Substitutions in a nanobody against a DUF3572 protein

The target, a DUF3572 domain-containing protein from Hyphomicrobiales: MQSDRAESIGISALLFLAGDPQRLGRFLTLTGVGPQELRAEARSPHMLAAVLEHLLHDESLLLVFCASDGLPPEDIAPAQRLLAEMAGEIGDPEISA

The starting nanobody: QVQLVESGGGLVQAGGSLRLSCAASGFTEDILFVYWYRQAPGKEREWVAAIIVGSGGTRYADSVKGRFTISRDNAKNTVYLQMNSLKPEDTAVYYCNVLSAVSSDALGSYWGQGTQVTVSA

Predicted starting complex, target first:
Amino acid sequence: MQSDRAESIGISALLFLAGDPQRLGRFLTLTGVGPQELRAEARSPHMLAAVLEHLLHDESLLLVFCASDGLPPEDIAPAQRLLAEMAGEIGDPEISA
Amino acid sequence: QVQLVESGGGLVQAGGSLRLSCAASGFTEDILFVYWYRQAPGKEREWVAAIIVGSGGTRYADSVKGRFTISRDNAKNTVYLQMNSLKPEDTAVYYCNVLSAVSSDALGSYWGQGTQVTVSA
């Protein structure tokens, strides 16, 4: 359940959202992500983390996604955190010396 | 003008193979995602496969995993669905669905007319 699994979950979540134009449109509006940024960054850890964060804030949509993909809802938050770490979006190490 | 042309459907015996094509033209912006759906008589339309154009990420419905492969031609706006080990339950009209940017703030969803796949026992 390392970076490969988190990426797979993120890709599945993005493709799930994009299968419904209204769900995708809401994601873009709420996050400020433009269609051009989505096109350029669709598989980046930054983008995939943003998708999973969006789902984590919408429980009914999160449950629909997890049911469609056969995923435990408990796996989504760990996947989001790992993708955010890969993107450098949470907890930068501080070099003290 | 935007056009989606599906092809490759037909009649095939169980265990056989078909390759469906979805050729896209007339888009002013890059295509983002391509989906295949299918609808059998008396059933709801169901999702089959999806691909992220560019990066190549894919996703498949459980009922087709290991048998179907979605892919694209890098030189053209053409997406394929390779269908192997076909079963009578795969009999359906198959639809291509394309999601594309239409402006900096808007997305468009486009559907082909469908292509019939019939799998005989």

The site was mostly helical. One stretch of the target ran from Ile11 to Leu28 and included Leu14, Leu15, Ala18 and Gly19. A second ran from Pro35 through Leu38 and Arg39 to a loop holding Ala42 and Arg43, and Ser68 and Asp69 completed the surface. Residues are numbered sequentially along each chain, not by an antibody scheme.

Nothing was measured: every structure and outcome here was computed. Each design was made from the best one so far, called the reference, and compared with it.

The first design changed leucine 107 to proline in CDR3, where the leucine lay against the target's Leu24 and Pro35. Predicted binding suffered. The proline made no lasting contact, and the binder's Asp30 lost its salt bridge to target Arg39. Proline probably lacked the reach to cover this hydrophobic patch, and may also have reshaped the loop.

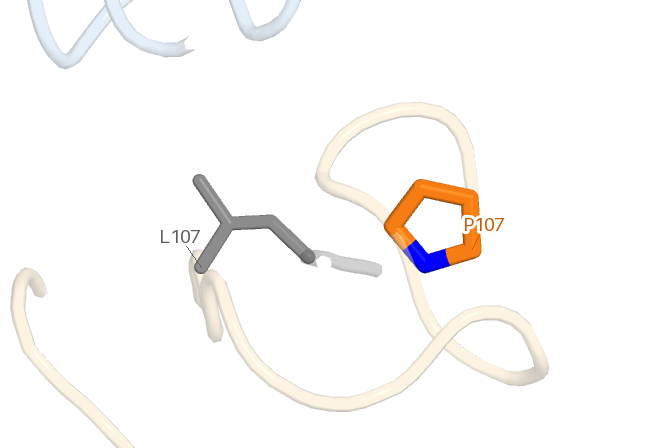
Leucine 107 to proline, with the old binder laid onto the new pose and no target residue near enough to draw; close-ups show old side chains in gray, new ones in orange and target residues in blue. Only one of the repeated predictions is pictured each time, with dashes for its possible hydrogen bonds; the discussion ignores those that don't recur across predictions.

In CDR1, phenylalanine 33 rested on the target's Leu14, Leu15, Ala18 and Leu38, and was changed to leucine. This form was predicted to perform far worse than the reference. The model could not place it with confidence, which suggested that a smaller hydrophobic side chain could not stand in for the ring.

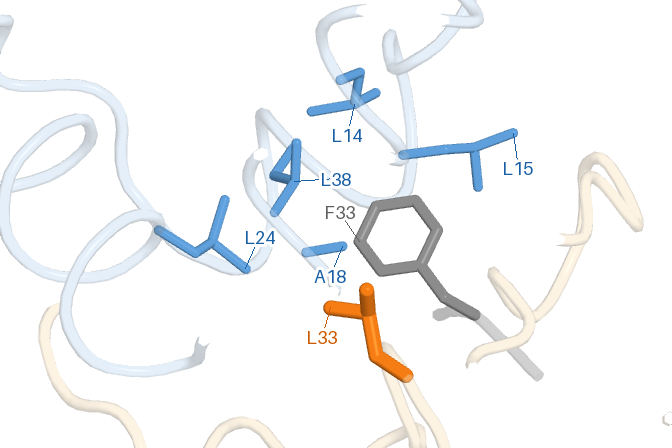
Phenylalanine 33 to leucine, with target Leu14, Leu15, Ala18, Leu24 and Leu38.

Next came glutamate 29 to arginine, at a CDR1 position that only grazed target Gln36. The modelled binder bound about as strongly as the reference, which was retained. The arginine found no steady partner, so the reversed charge presumably had little to act on.

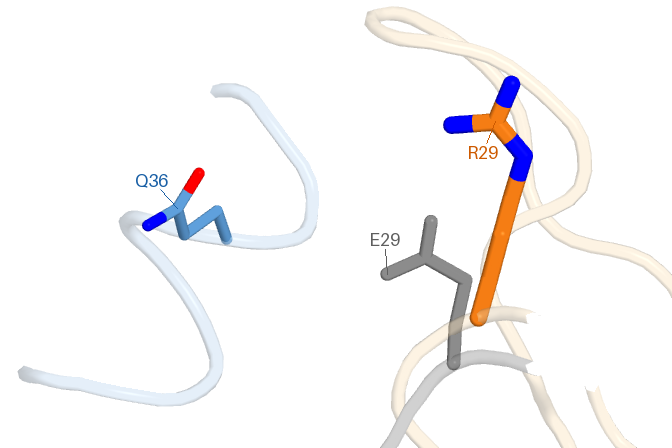
Glutamate 29 to arginine, with target Gln36.

Serine 55 to glutamine altered a CDR2 residue that leaned on target Arg43. The predicted grip was tighter than before, and this design became the reference. Gln55 kept that contact, hydrogen-bonded to the backbone of target Arg39 and Ala40, and bonded to Arg43 through its own backbone. The binder's Ile52 also reached target Ala42. The longer amide side chain apparently spanned a gap to the end of the helix, where backbone groups often lack partners.

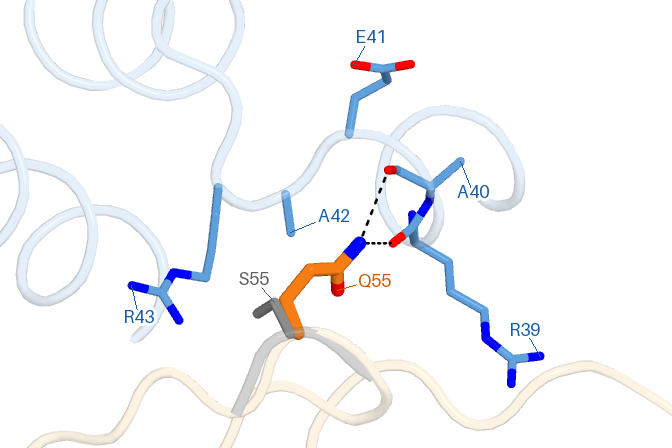
Serine 55 to glutamine, with target Arg39 through Arg43.

Alanine 50, a CDR2 residue touching target Leu15, was changed to proline. The substitution seemed to hurt binding in the model. Pro50 still touched Leu15, but the binder's Tyr35 no longer packed against that leucine, and its Arg59 lost a hydrogen bond to target Ser12. Proline, which has no backbone NH, may have distorted the strand and displaced these neighbours.

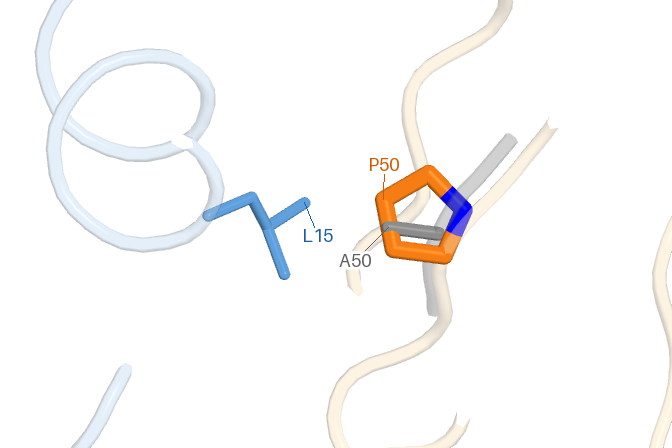
Alanine 50 to proline, with target Leu15.

Phenylalanine 33 to tryptophan put a larger ring where the old one met target Leu14, Leu15, Ala18 and Leu38. Computed binding suffered greatly, and no reliable pose emerged. With both a smaller and a larger replacement faring badly, the pocket seemed closely matched to phenylalanine.

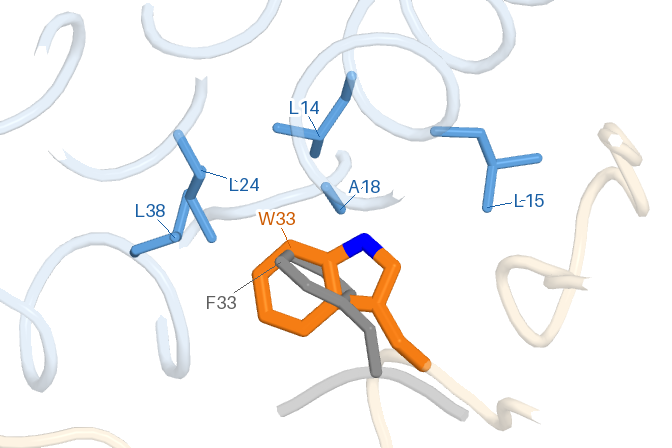
Phenylalanine 33 to tryptophan, with target Leu14, Leu15, Ala18, Leu24 and Leu38.

Arginine 59 in CDR2 was changed to methionine. The arginine lay along target Ser12, Leu15 and Phe16, hydrogen-bonded to Ser68 and the Ser12 backbone, and formed a salt bridge with Asp69. The methionine form was predicted to perform far worse than the reference and had no trustworthy pose. Methionine can mimic the aliphatic stem of arginine but not its charged tip, so the polar contacts probably mattered.

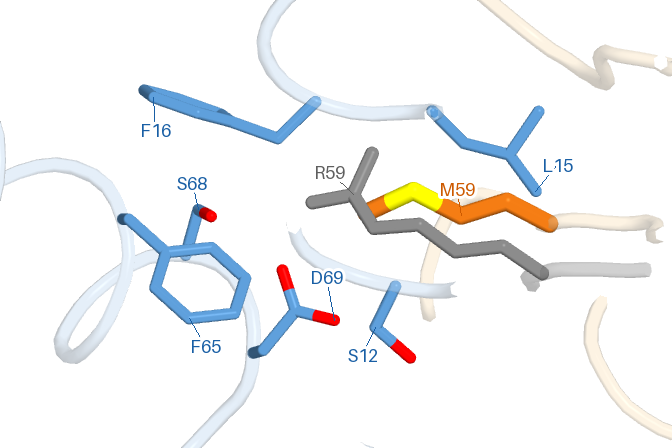
Arginine 59 to methionine, with target Ser12, Leu15, Phe16, Phe65, Ser68 and Asp69.

The next design combined tyrosine 35 to serine with arginine 59 to alanine. The CDR1 tyrosine both packed against and hydrogen-bonded to target Leu15, Ala18 and Gly19, while the arginine reached across to Ser68 and Asp69. This binder was expected to bind more weakly than the reference. Ser35 lost touch with the target, and Ala59 kept only its packing on Ser12 and Leu15. Either loss could have been responsible. The contacts did not explain why the pair cost less than methionine 59 alone.

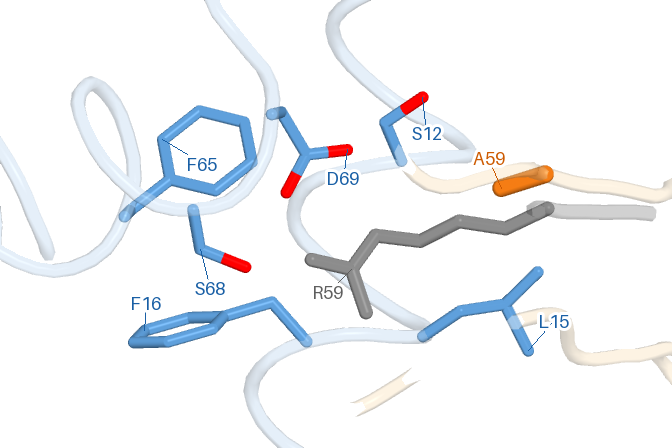
Arginine 59 to alanine, one of the two substitutions, with target Ser12, Leu15, Phe16, Phe65, Ser68 and Asp69.

Leucine 32 to isoleucine in CDR1 was paired with leucine 99 to isoleucine in CDR3. The old residues touched target Arg39 and Leu24, respectively. The modelled grip tightened, and both substitutions were carried into a new reference. Ile32 now packed against Leu38 as well as Arg39, whereas Ile99 only brushed Ala18, Pro21 and Leu24. The added hydrophobic contact was a plausible cause, but neither substitution was tested alone.

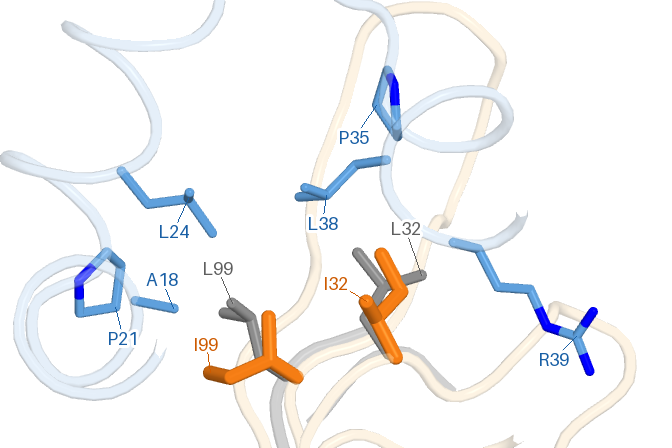
Leucine 32 to isoleucine and leucine 99 to isoleucine, with target Ala18, Pro21, Leu24, Pro35, Leu38 and Arg39.

Glutamine 55 to serine then restored the original residue where glutamine bonded to target Ala40 and Arg43. This appeared to hurt predicted binding. Serine kept the Arg43 contacts but not the bond to the Ala40 backbone, and the binder's Ile32 slipped off target Leu38. The result supported the idea that the length of glutamine mattered.

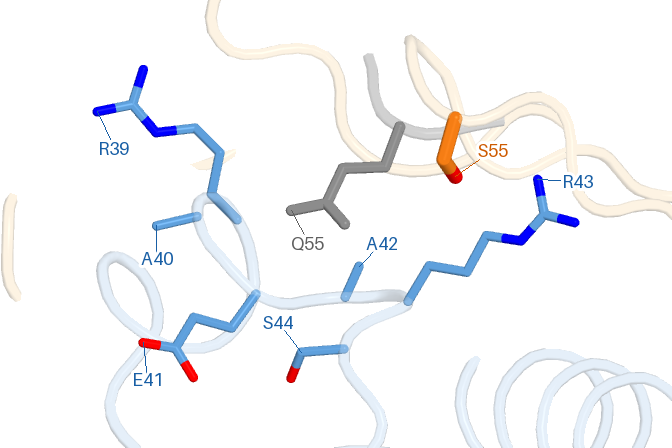
Glutamine 55 to serine, with target Arg39 through Ser44.

Aspartate 30 to asparagine came together with isoleucine 99 to tyrosine. The CDR1 aspartate rested against target Arg39, and the isoleucine lightly touched Ala18, Pro21 and Leu24. For this pair, computed binding declined. Asn30 only skimmed Gln36 and Arg39, while Tyr99 packed against Pro21 and hydrogen-bonded to the Ala18 backbone. This design alone could not separate the two effects.

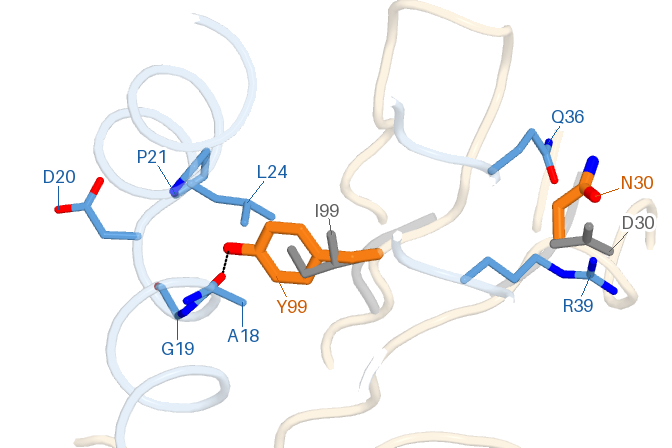
Aspartate 30 to asparagine and isoleucine 99 to tyrosine, with target Ala18 through Pro21, Leu24, Gln36 and Arg39.

Tyrosine 35 to arginine replaced the ring that covered target Leu15, Ala18 and Gly19 and bonded to the backbone there. The arginine form performed far worse than the reference in the prediction, with no dependable pose. Arginine can donate hydrogen bonds, but a flexible, charged chain probably suited this largely nonpolar surface poorly.

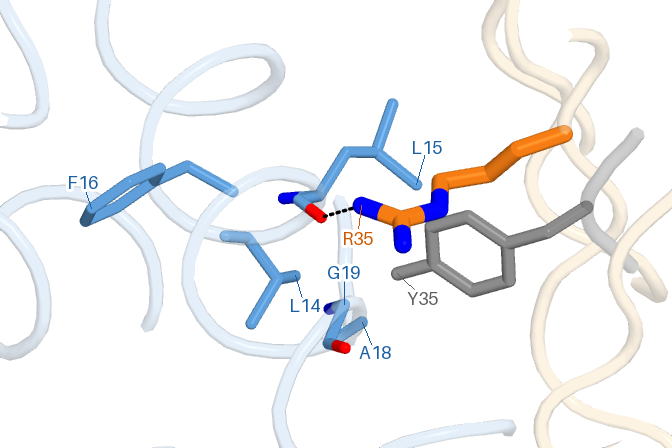
Tyrosine 35 to arginine, with target Leu14, Leu15, Phe16, Ala18 and Gly19.

Glycine 57 in CDR2, at the fringe of target Ile11, Leu15 and Arg43, was changed to alanine. This binder was predicted to bind far more weakly than the reference. The new methyl group met Ile11, but the binder's Ile32, Tyr35 and Gln55 each lost a contact. The interface seemed to have shifted, for reasons the contacts did not reveal.

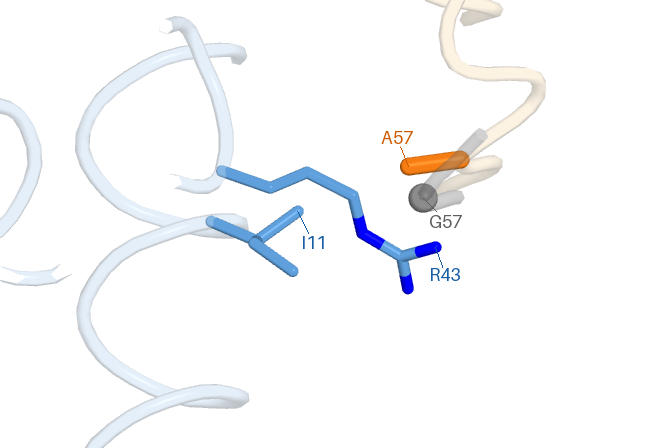
Glycine 57 to alanine, with target Ile11 and Arg43.

Glutamine 55 to serine was next combined with isoleucine 99 to proline. The glutamine bonded to target Ala40 and Arg43, and the isoleucine sat lightly by Ala18, Pro21 and Leu24. The computed grip was much looser than before. Ser55 lost its hydrogen bonds, Pro99 only grazed Ala18, and the binder's Ala101 and Leu107 came away from target Pro35 and Leu24, respectively. Since serine alone had cost less, proline probably added to the damage by rearranging CDR3.

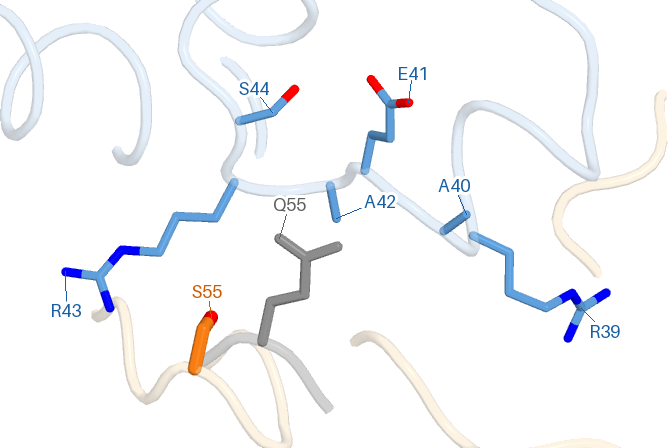
Glutamine 55 to serine, one of the two substitutions, with target Arg39 through Ser44.

Isoleucine 99 to tyrosine was then made by itself, again replacing light contacts with target Ala18, Pro21 and Leu24. In the model it seemed to hurt binding badly. Tyr99 once more bonded to Ala18 and packed against Pro21, while the binder's Arg59 lost its bond to target Ser12. The bulky ring may have nudged the binder out of position despite making contacts of its own. The milder loss in the earlier pair hinted that Asn30 had partly compensated.

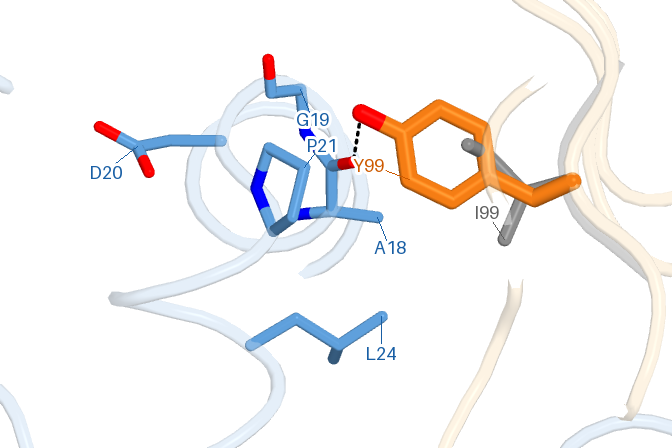
Isoleucine 99 to tyrosine, with target Ala18 through Pro21 and Leu24.

Glycine 57 to threonine put a branched side chain at the position bordering target Ile11, Leu15 and Arg43. Predicted binding was essentially unaffected, and the reference stayed. Thr57 packed against Ile11. The binder's Gln55 and Arg59 gained packing contacts, but they and framework Tyr37 each lost a hydrogen bond. Because threonine is larger than alanine, simple crowding could not account for the alanine result.

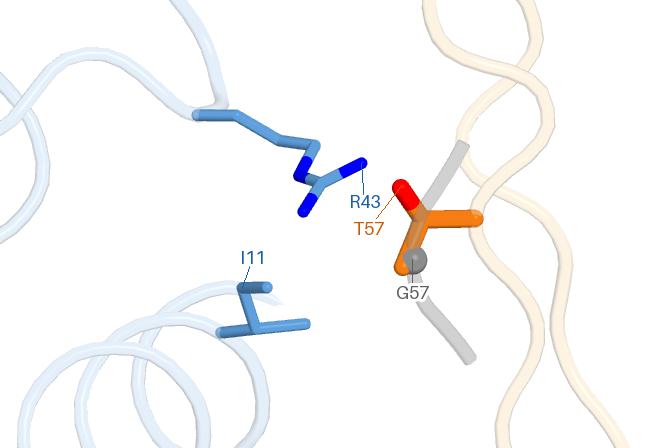
Glycine 57 to threonine, with target Ile11 and Arg43.

Phenylalanine 33 to threonine was paired with aspartate 105 to alanine. The ring contacted target Leu14, Leu15, Ala18 and Leu38, whereas the CDR3 aspartate only brushed Pro35. Against the target, this form was computed to do far worse than the reference. Thr33 reached only Leu15 and Ala18, and Ala105 held no stable contact. The earlier results at position 33 made the missing ring the likelier cause, although the pair did not prove it.

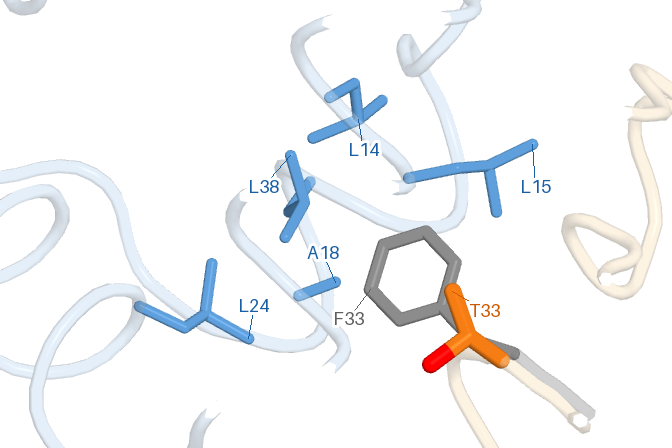
Phenylalanine 33 to threonine, one of the two substitutions, with target Leu14, Leu15, Ala18, Leu24 and Leu38.

Aspartate 30 to glycine removed the side chain lying against target Arg39. This binder was predicted to bind more strongly, and it became the reference. Gly30 hardly touched Arg39, but the backbone of the binder's Glu29 gained a hydrogen bond to target Gln36. Glycine may have let CDR1 settle closer. The salt bridge that Asp30 made in the starting design was already absent from the preceding reference, so there may have been little to lose.

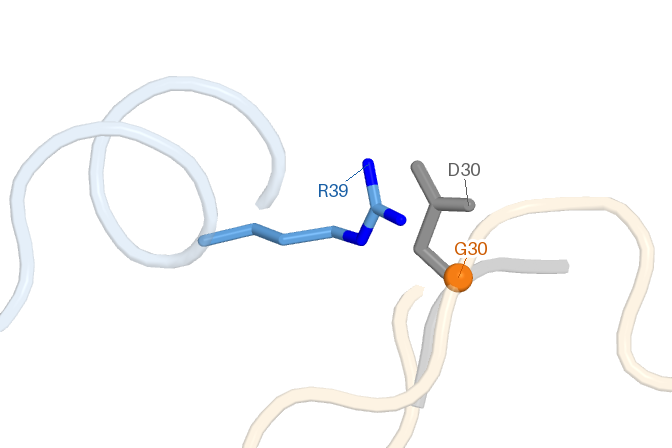
Aspartate 30 to glycine, with target Arg39.

Glycine 56 to glutamate altered a CDR2 residue in slight contact with target Arg43. The expected grip was looser than before. Glu56 formed no salt bridge with Arg43 and instead bonded to it through the binder's backbone. The neighbouring Gln55 lost the bond from its own backbone to Arg43 and bonded to the arginine's backbone instead. The turn may have preferred the flexibility of glycine.

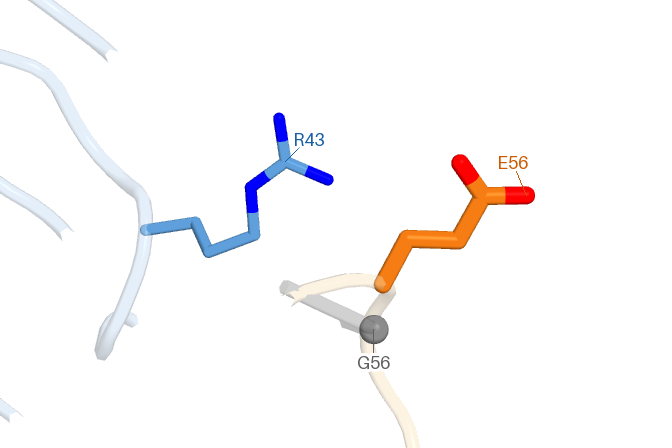
Glycine 56 to glutamate, with target Arg43.

The best design overall carried four substitutions: aspartate 30 to glycine, leucine 32 to isoleucine, serine 55 to glutamine and leucine 99 to isoleucine. It was predicted to bind far better than the starting nanobody, with a confidently modelled interface.

Its sequence: QVQLVESGGGLVQAGGSLRLSCAASGFTEGIIFVYWYRQAPGKEREWVAAIIVGQGGTRYADSVKGRFTISRDNAKNTVYLQMNSLKPEDTAVYYCNVISAVSSDALGSYWGQGTQVTVSA

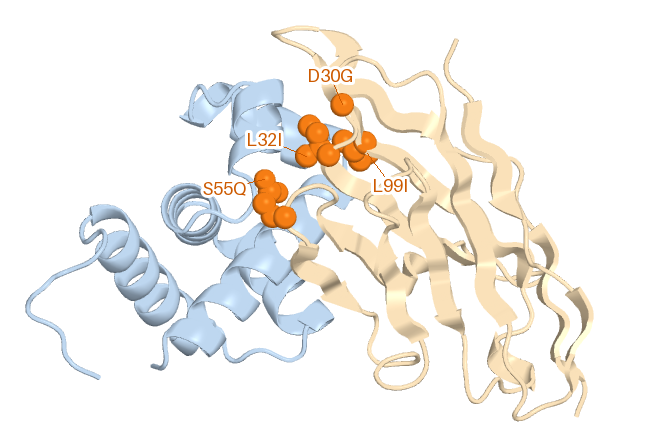
The whole final complex, with the target in pale blue, the binder in pale orange and the side chains that differ from the start as orange spheres.

The predictions favored a hydrophobic centre flanked by polar anchors. At the centre, the binder's Phe33 fitted against target Leu14, Leu15, Ala18 and Leu38, and its Tyr35 covered Leu15 to Gly19 while bonding to the backbone. The binder's Ala50 and Ile52 added packing on Leu15, and its Leu107 covered target Leu24, Leu28 and Pro35. The anchors were a long, positively charged side chain at binder position 59, reaching target Ser68 and Asp69, and a long amide at position 55, reaching the backbone of target Arg39 and Ala40.

Around these, the model favored glycine at binder positions 30 and 56, and isoleucine at 32 and 99 as a pair. It disfavored resizing Phe33, replacing Tyr35 or Arg59, shortening Gln55, tyrosine at 99, alanine at 57, and proline at 50, 107 and probably 99. Acidic side chains at 30 and 56 brought no predicted advantage over glycine, despite the target arginines beside them.